Researcher: The target is an iron ABC transporter substrate-binding protein from Pseudomonas.

Target sequence: MRNLIPALALMVAVLAGCQSGPSPQEQAEQNLWVSQVLHQIALFKTFPEEARVRNLHGIVKVAFVLDAKGNLLRQRITEHSGSPLFLAVAQQIVTDASPMPAPPSWVLENGEIEVVAPFVFVPGEDPCGLCQ

Starting nanobody, numbered sequentially: EVQLVESGGGLVQAGGSLRLSCAASGRTVSDLLTGWFRQAPGKERTFVARITPGDGSTYYADSVKGRFTISRDNAKNTVYLQMNSLKPEDTAIYYCAAASLSPSSPPKAYWGQGTQVTVSS

Modelled complex:
């Protein structure tokens, strides 16, 4: 089967305010910020050697909370499929990417913002330069 | 579409200095989040330093703070890692990496081929 574009398919859900949606300018600012967070996380993505040797795959969704300066406050795994070897890897990636770009002030609730990011681990399609 | 080429690695005595260069092509380096990572034999790759696009804010791993300096020369489209007070534990292959923070691009990191740094005691 021909592979498509697997390596780091991040889907980020930012919890918008429950009242009214952001202005067009605020939405653009939020989209830029989310992109910055995802691209920074991509720098830290790794693929464990044991998983590579055993040809394992997995998906891990991580919810992480940032403060107003982009520091990681806490994180948790919200969903997992495939190999459990990727659980600690996904959390370490989020930890290593901190501090992340500071969120726009208007997205914060009580000085915090929660982000949910899926980490997709597919053998042979790892975008790591070390895996060539 | 970004290409990165590292240079400047080599053998150096403990306490010495070395400067690594990362020449970028395909994109202007000031538009990229650029950084250095290293991998010692048998270990996972670890973060060393990064420089943000635009204003050039810098961040360092605790193990290198005060000894290493990341910088950017926009005219040469090059990022540098100045390594001072080198220790044997700094021995590793050093990789340059970059990411575009543009929302029009999918999240992806670009990596160089690496340059060996060996610090002898």
């Amino acid at each position: 089967m021909r592979n498509l574009i697997p390596a780091l398919a991040l889907m980020v859900a930012v919890l918008a305010g429950c009242q009214s949606g952001p202005s067009p300018q605020e939405q653009a600012e939020q989209n830029l910020w989310v992109s910055q967070v995802l691209h920074q996380i991509a720098l830290f993505k790794t693929f464990p050697e044991e998983a590579r040797v055993r040809n394992l795959h997995g998906i891990v969704k991580v919810a992480f909370v940032l403060d107003a300066k982009g520091n990681l406050l806490r994180q948790r795994i919200t969903e997992h499929s495939g190999s459990p070897l990727f659980l600690a890897v996904a959390q370490q990636i989020v930890t290593d990417a901190s501090p992340m770009p500071a969120p726009p002030s208007w997205v914060l609730e009580n000085g915090e913002i929660e982000v949910v990011a899926p980490f997709v681990f597919v053998p042979g399609e790892d975008p790591c330069g070390l895996c060539q | 579409e970004v290409q990165l080429v590292e240079s400047g690695g080599g053998l150096v005595q403990a306490g010495g200095s070395l400067r690594l260069s990362c020449a970028a092509s395909g994109r202007t380096v000031s538009d990229l989040l650029t950084g250095w990572f290293r991998q010692a034999p048998g270990k996972e790759r670890t973060f060393v330093a990064r420089i943000t696009p635009g204003d050039g804010s810098t961040y360092y791993a605790d193990s290198v703070k005060g000894r290493f300096t990341i910088s950017r020369d926009n005219a040469k489209n090059t990022v540098y890692l100045q390594m001072n007070s080198l220790k044997p534990e700094d021995t590793a292959i050093y990789y340059c990496a970059a990411a575009s923070l543009s929302p029009s691009s999918p999240p992806k990191a670009y990596w160089g081929q690496g340059t060996q740094v060996t610090v002898s005691s």

Modeller: All structures and binding effects here are computed predictions, not laboratory measurements.

Researcher: The binder's Ala109, in CDR3, rests against target Leu43. If the A109L variant were built, would it beat the starting design?

Modeller: Probably not; it is predicted to fall far short, with no reliable placement on the target. Leucine may be too bulky for the space. The starting design remains the incumbent.

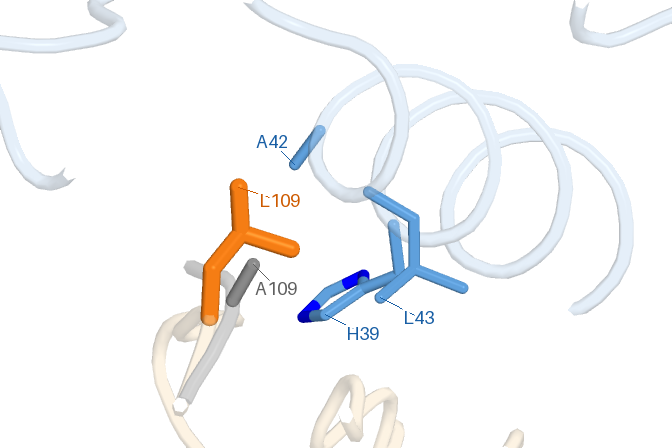
A109L near target His39, Ala42 and Leu43, with the old side chain gray, the new one orange and target residues blue. The close-ups each come from a single predicted structure, whose polar contacts are dashed; a bond that most other predictions lack is treated as absent in the text.

Researcher: Arg50, in CDR2, hydrogen-bonds to the backbone of target Pro99. Is R50Q predicted to be an improvement?

Modeller: No, a large step backward, leaving the binding mode uncertain. Glutamine can donate hydrogen bonds, but perhaps lacks the reach and positive charge that suit the target's backbone oxygens.

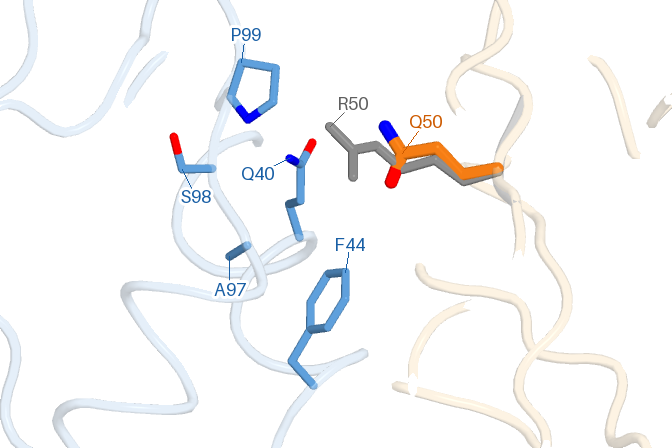
R50Q with target Phe44, Ala97, Ser98 and Pro99.

Researcher: Ser105, in CDR3, hydrogen-bonds through its backbone to target His39. Explain what S105Y does to binding.

Modeller: It greatly enhances predicted binding, and this variant becomes the incumbent. Tyr105 keeps that bond, while binder Pro106 loses its own to His39 and binder Pro107 leaves target Leu38. These contacts don't explain the gain.

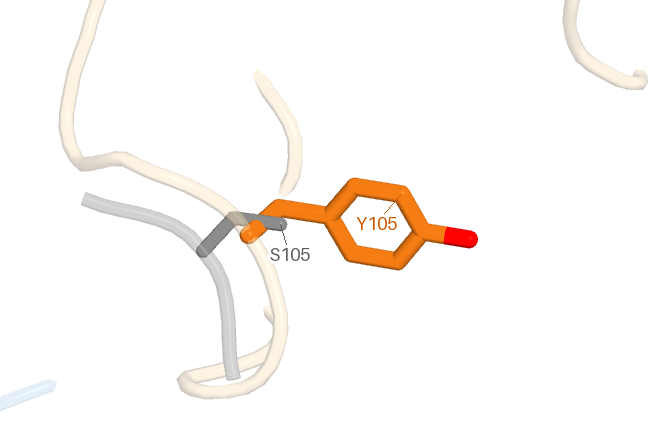
S105Y, with no target residue close enough to show.

Researcher: Pro103, in CDR3, lies against target Leu32. Would a P103T variant outdo the incumbent?

Modeller: Probably not; expected binding is far weaker, and the new contacts can't be assigned. Proline's rigid ring may both shape the loop and give the target's leucine a nonpolar partner.

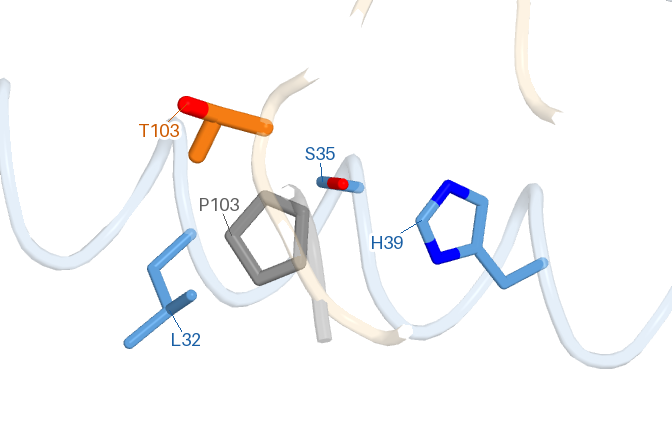
P103T with target Leu32, Ser35 and His39.

Researcher: Next door, the backbone of binder Ser102 hydrogen-bonds to target His39. Is S102E predicted to improve on the incumbent?

Modeller: No, it is a major setback, without a dependable bound structure. A longer, charged side chain might disturb the loop shape that presents this backbone to the target.

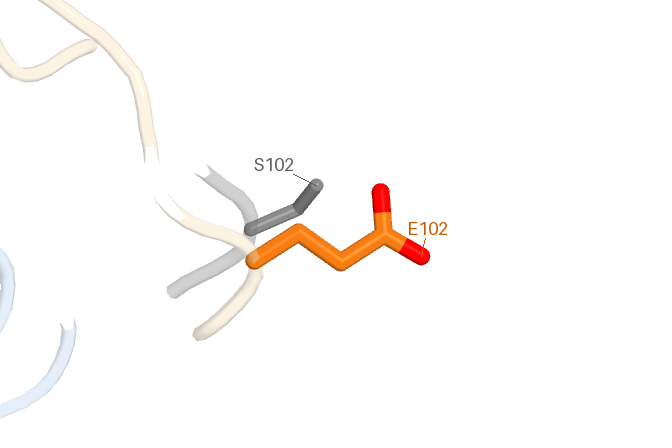
S102E, with no target residue near enough to draw.

Researcher: Binder Arg50 now touches target Phe44 and bonds to the target backbone at Ser98 and Pro99. What does R50H do?

Modeller: It severely impairs modelled binding, and no convincing complex emerges. Histidine is shorter and mostly neutral, so it probably shares glutamine's limitations.

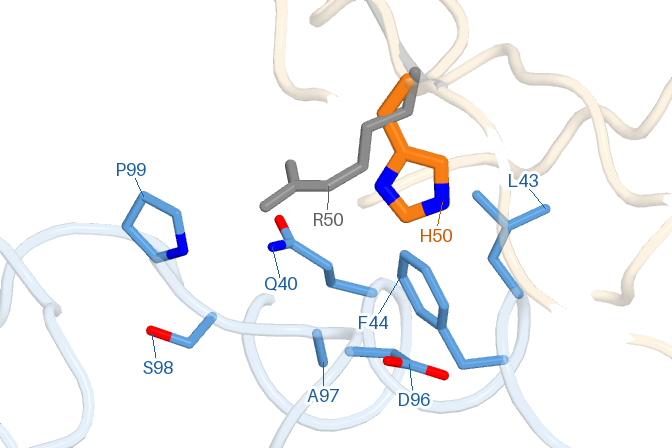
R50H with target Phe44 and Asp96 through Pro99.

Researcher: Leu33, in CDR1, sits against target Gln40 and Leu43. Would L33P beat the incumbent?

Modeller: Probably not; it is predicted to trail badly, and where it would sit is unclear. Proline likely gives up leucine's reach toward the target helix, and may also distort CDR1.

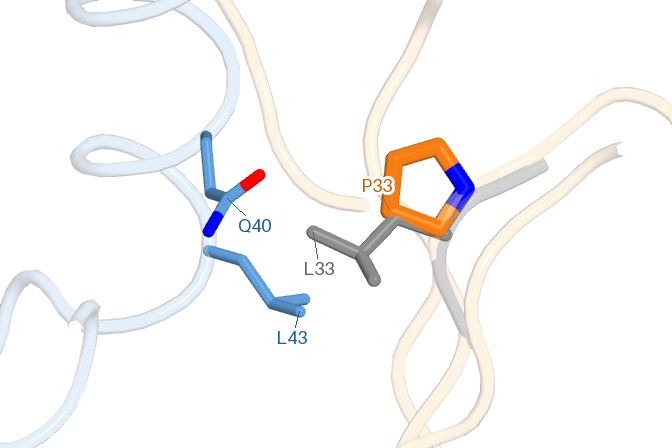
L33P with target Gln40 and Leu43.

Researcher: Leu101, in CDR3, contacts target His39 and Gln40. Is L101I expected to be an improvement?

Modeller: No, a big step backward. Ile101 only grazes target Gln36 and His39, although binder Pro106 regains its bond to His39 and binder Pro107 returns to target Leu38. Isoleucine branches closer to the backbone, which seems to fit this helix poorly.

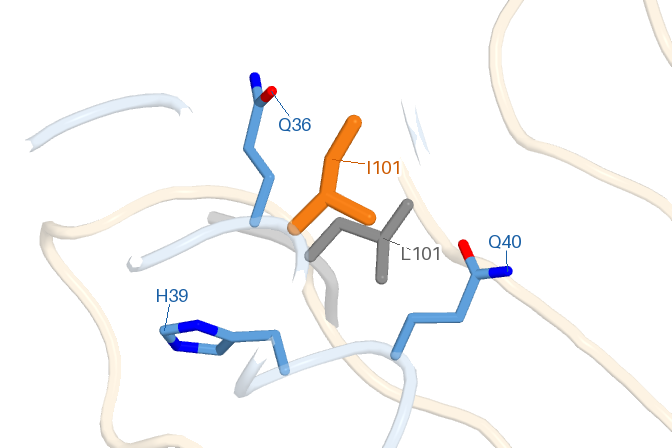
L101I with target Gln36, His39 and Gln40.

Researcher: Return to binder Ser102 and its backbone bond to target His39. Explain the effect of S102T.

Modeller: It impairs predicted binding. Thr102 merely brushes His39. Binder Arg50 trades its bond to target Pro99 for one to the Asp96 backbone, and binder Pro103 meets target Gln36. Binder Leu33 and Leu101 lose target Leu43 and His39, respectively. The extra methyl may nudge the loop enough to loosen packing elsewhere.

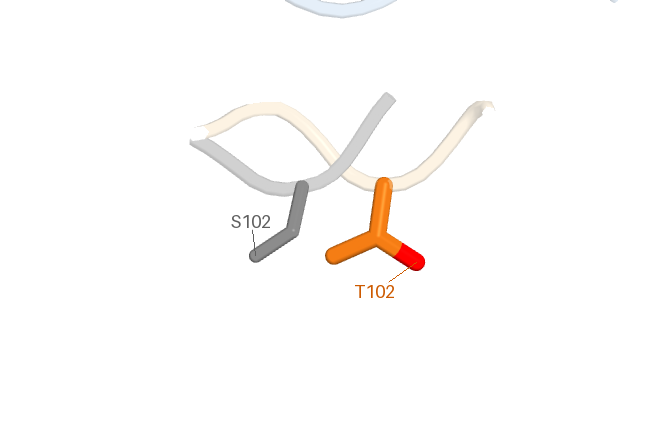
S102T, with no target residue within drawing distance.

Researcher: Ala99, in CDR3, touches target Leu43. If built, would A99L bind better than the incumbent?

Modeller: Most likely, yes; the prediction improves, so A99L joins S105Y. The binder shifts, and Leu99 lies against target His39 and Gln40. Binder Leu101 moves off those residues to target Gln36, adding a backbone hydrogen bond there. Binder Arg45 gains a backbone bond to target Thr46, while binder Leu33 loses target Leu43. The larger side chain plausibly covers the helix better, though the rearrangement may contribute too.

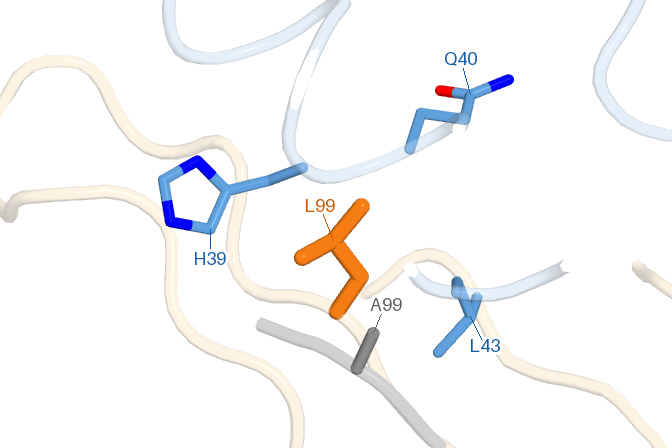
A99L with target His39, Gln40 and Leu43.

Researcher: Binder Arg50, still against target Phe44, now bonds to the target backbone at Ala97, Ser98 and Pro99. Is R50P predicted to help?

Modeller: No, it does far worse, yielding no trustworthy arrangement. Proline cannot donate hydrogen bonds, so that backbone stretch presumably loses its partner.

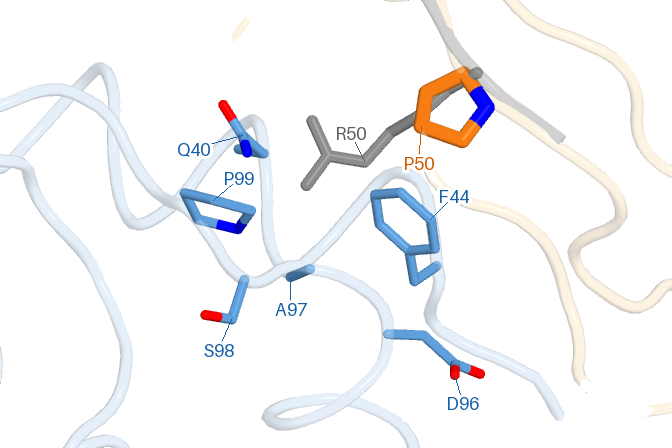
R50P with target Phe44, Ala97, Ser98 and Pro99.

Researcher: Tyr59, in CDR2, leans on target Pro99. How does Y59L affect binding?

Modeller: It sharply weakens computed binding and leaves the contacts unresolved. Aromatic rings stack well against proline, and leucine probably can't replace that flat face.

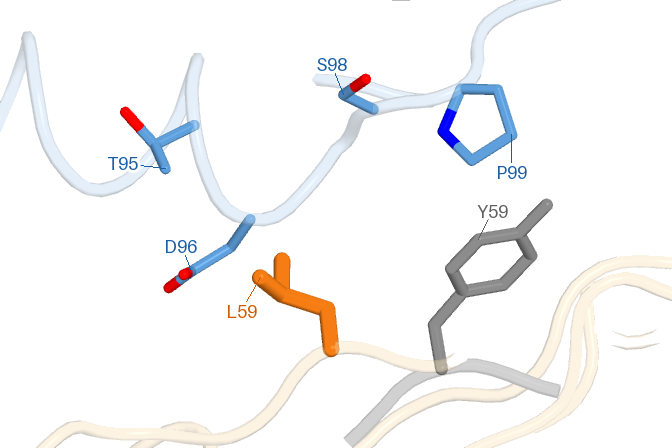
Y59L with target Thr95, Asp96, Ser98 and Pro99.

Researcher: Binder Leu33 now rests on just Gln40 of the target. Would L33R overtake the incumbent?

Modeller: Probably not; it is predicted to lag far behind, with no clear docking position. Arginine's length and charge may be hard to accommodate where a compact nonpolar group sat.

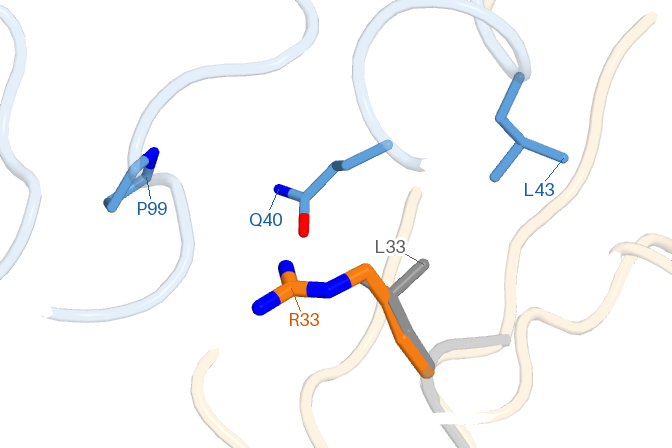
L33R with target Gln40, Leu43 and Pro99.

Researcher: Binder Leu101 touches target Gln36 and Pro101, and its backbone bonds to that glutamine. Is L101F a predicted improvement?

Modeller: No, a step backward. Phe101 touches both residues, but the hydrogen bond is gone. The bulkier ring may hold the binder's backbone out of position.

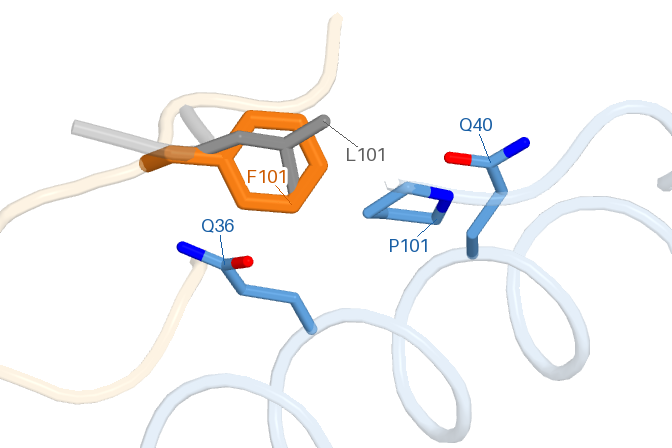
L101F with target Gln36, Gln40 and Pro101.

Researcher: Lys108, in CDR3, makes only glancing contact with target His39. Explain what K108F does.

Modeller: It greatly impairs predicted binding, and the complex becomes ill-defined. So faint a contact doesn't explain the loss; perhaps the loop needs a water-friendly residue here.

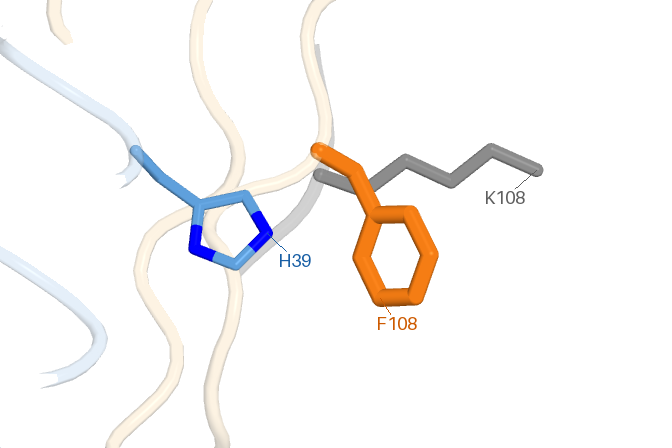
K108F with target His39.

Researcher: Binder Arg50 still meets target Phe44 and the backbone from Ala97 to Pro99. Would R50K beat the incumbent?

Modeller: Most likely, yes; modelled binding improves, and the edit is kept. Lys50 stays against Phe44 and bonds to the target backbone at Asp96, Ala97 and Ser98. Binder Tyr95 gains contact with target Leu130, while binder Pro107 loses a backbone bond to target His39. Lysine retains reach and positive charge, and its compact tip may fit better among the carbonyls at the helix end.

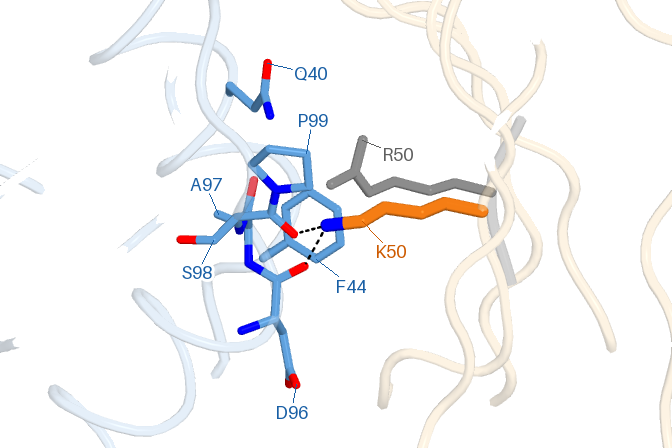
R50K with target Phe44, Asp96, Ala97 and Ser98.

Researcher: Binder Leu33 remains against target Gln40. Is L33K expected to improve on the incumbent?

Modeller: No, it is much poorer, with no credible bound orientation. As with arginine, the likely cost is replacing snug nonpolar packing with a charged group.

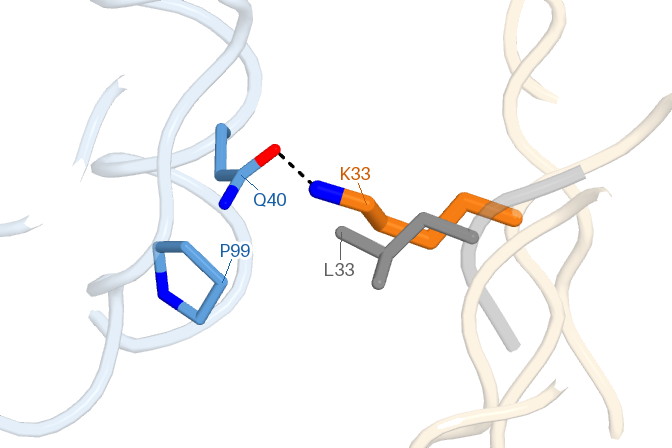
L33K with target Gln40 and Pro99.

Researcher: Which design is best overall?

Modeller: The one carrying S105Y, A99L and R50K. It is predicted to bind far better than the start, with a confidently modelled interface.

Final sequence: EVQLVESGGGLVQAGGSLRLSCAASGRTVSDLLTGWFRQAPGKERTFVAKITPGDGSTYYADSVKGRFTISRDNAKNTVYLQMNSLKPEDTAIYYCAALSLSPSYPPKAYWGQGTQVTVSS

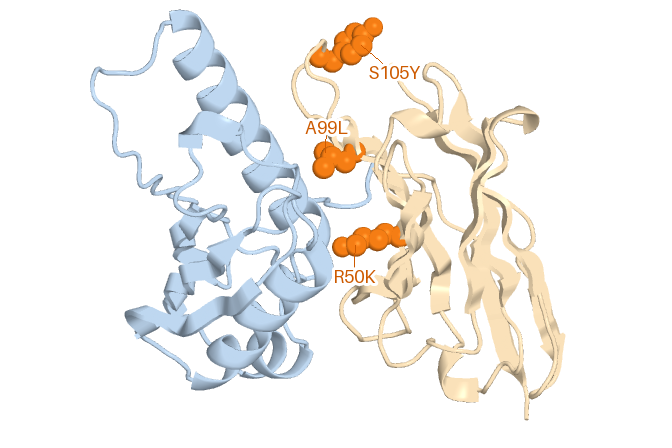
The final complex, target pale blue and binder pale orange, with side chains changed from the start as orange spheres.

Researcher: What does this target want from a binder?

Modeller: The predictions favor a long, positive hydrogen-bond donor at binder position 50, facing the target backbone from Asp96 to Ser98, with lysine ahead of arginine. Beside it, they favor aromatic Tyr59 against target Pro99.

Along the target helix bearing Gln36, His39 and Gln40, they favor leucines at binder positions 33, 99 and 101. Shape appears to matter as well as hydrophobicity, since neither isoleucine nor phenylalanine matches Leu101. Tyrosine is preferred to serine at 105, for unclear reasons.

The binder's framework also carries the interface: Phe37, Phe47, Tyr95 and Trp111 together cover target Leu43, Phe44 and Leu130. No variant probes these positions, or the possible repulsion between binder Glu44 and target Glu49.

In the binder, the predictions argue against shorter, neutral residues at 50, proline or positive charge at 33, added bulk at 102 or 109, threonine in place of Pro103, and phenylalanine in place of Lys108.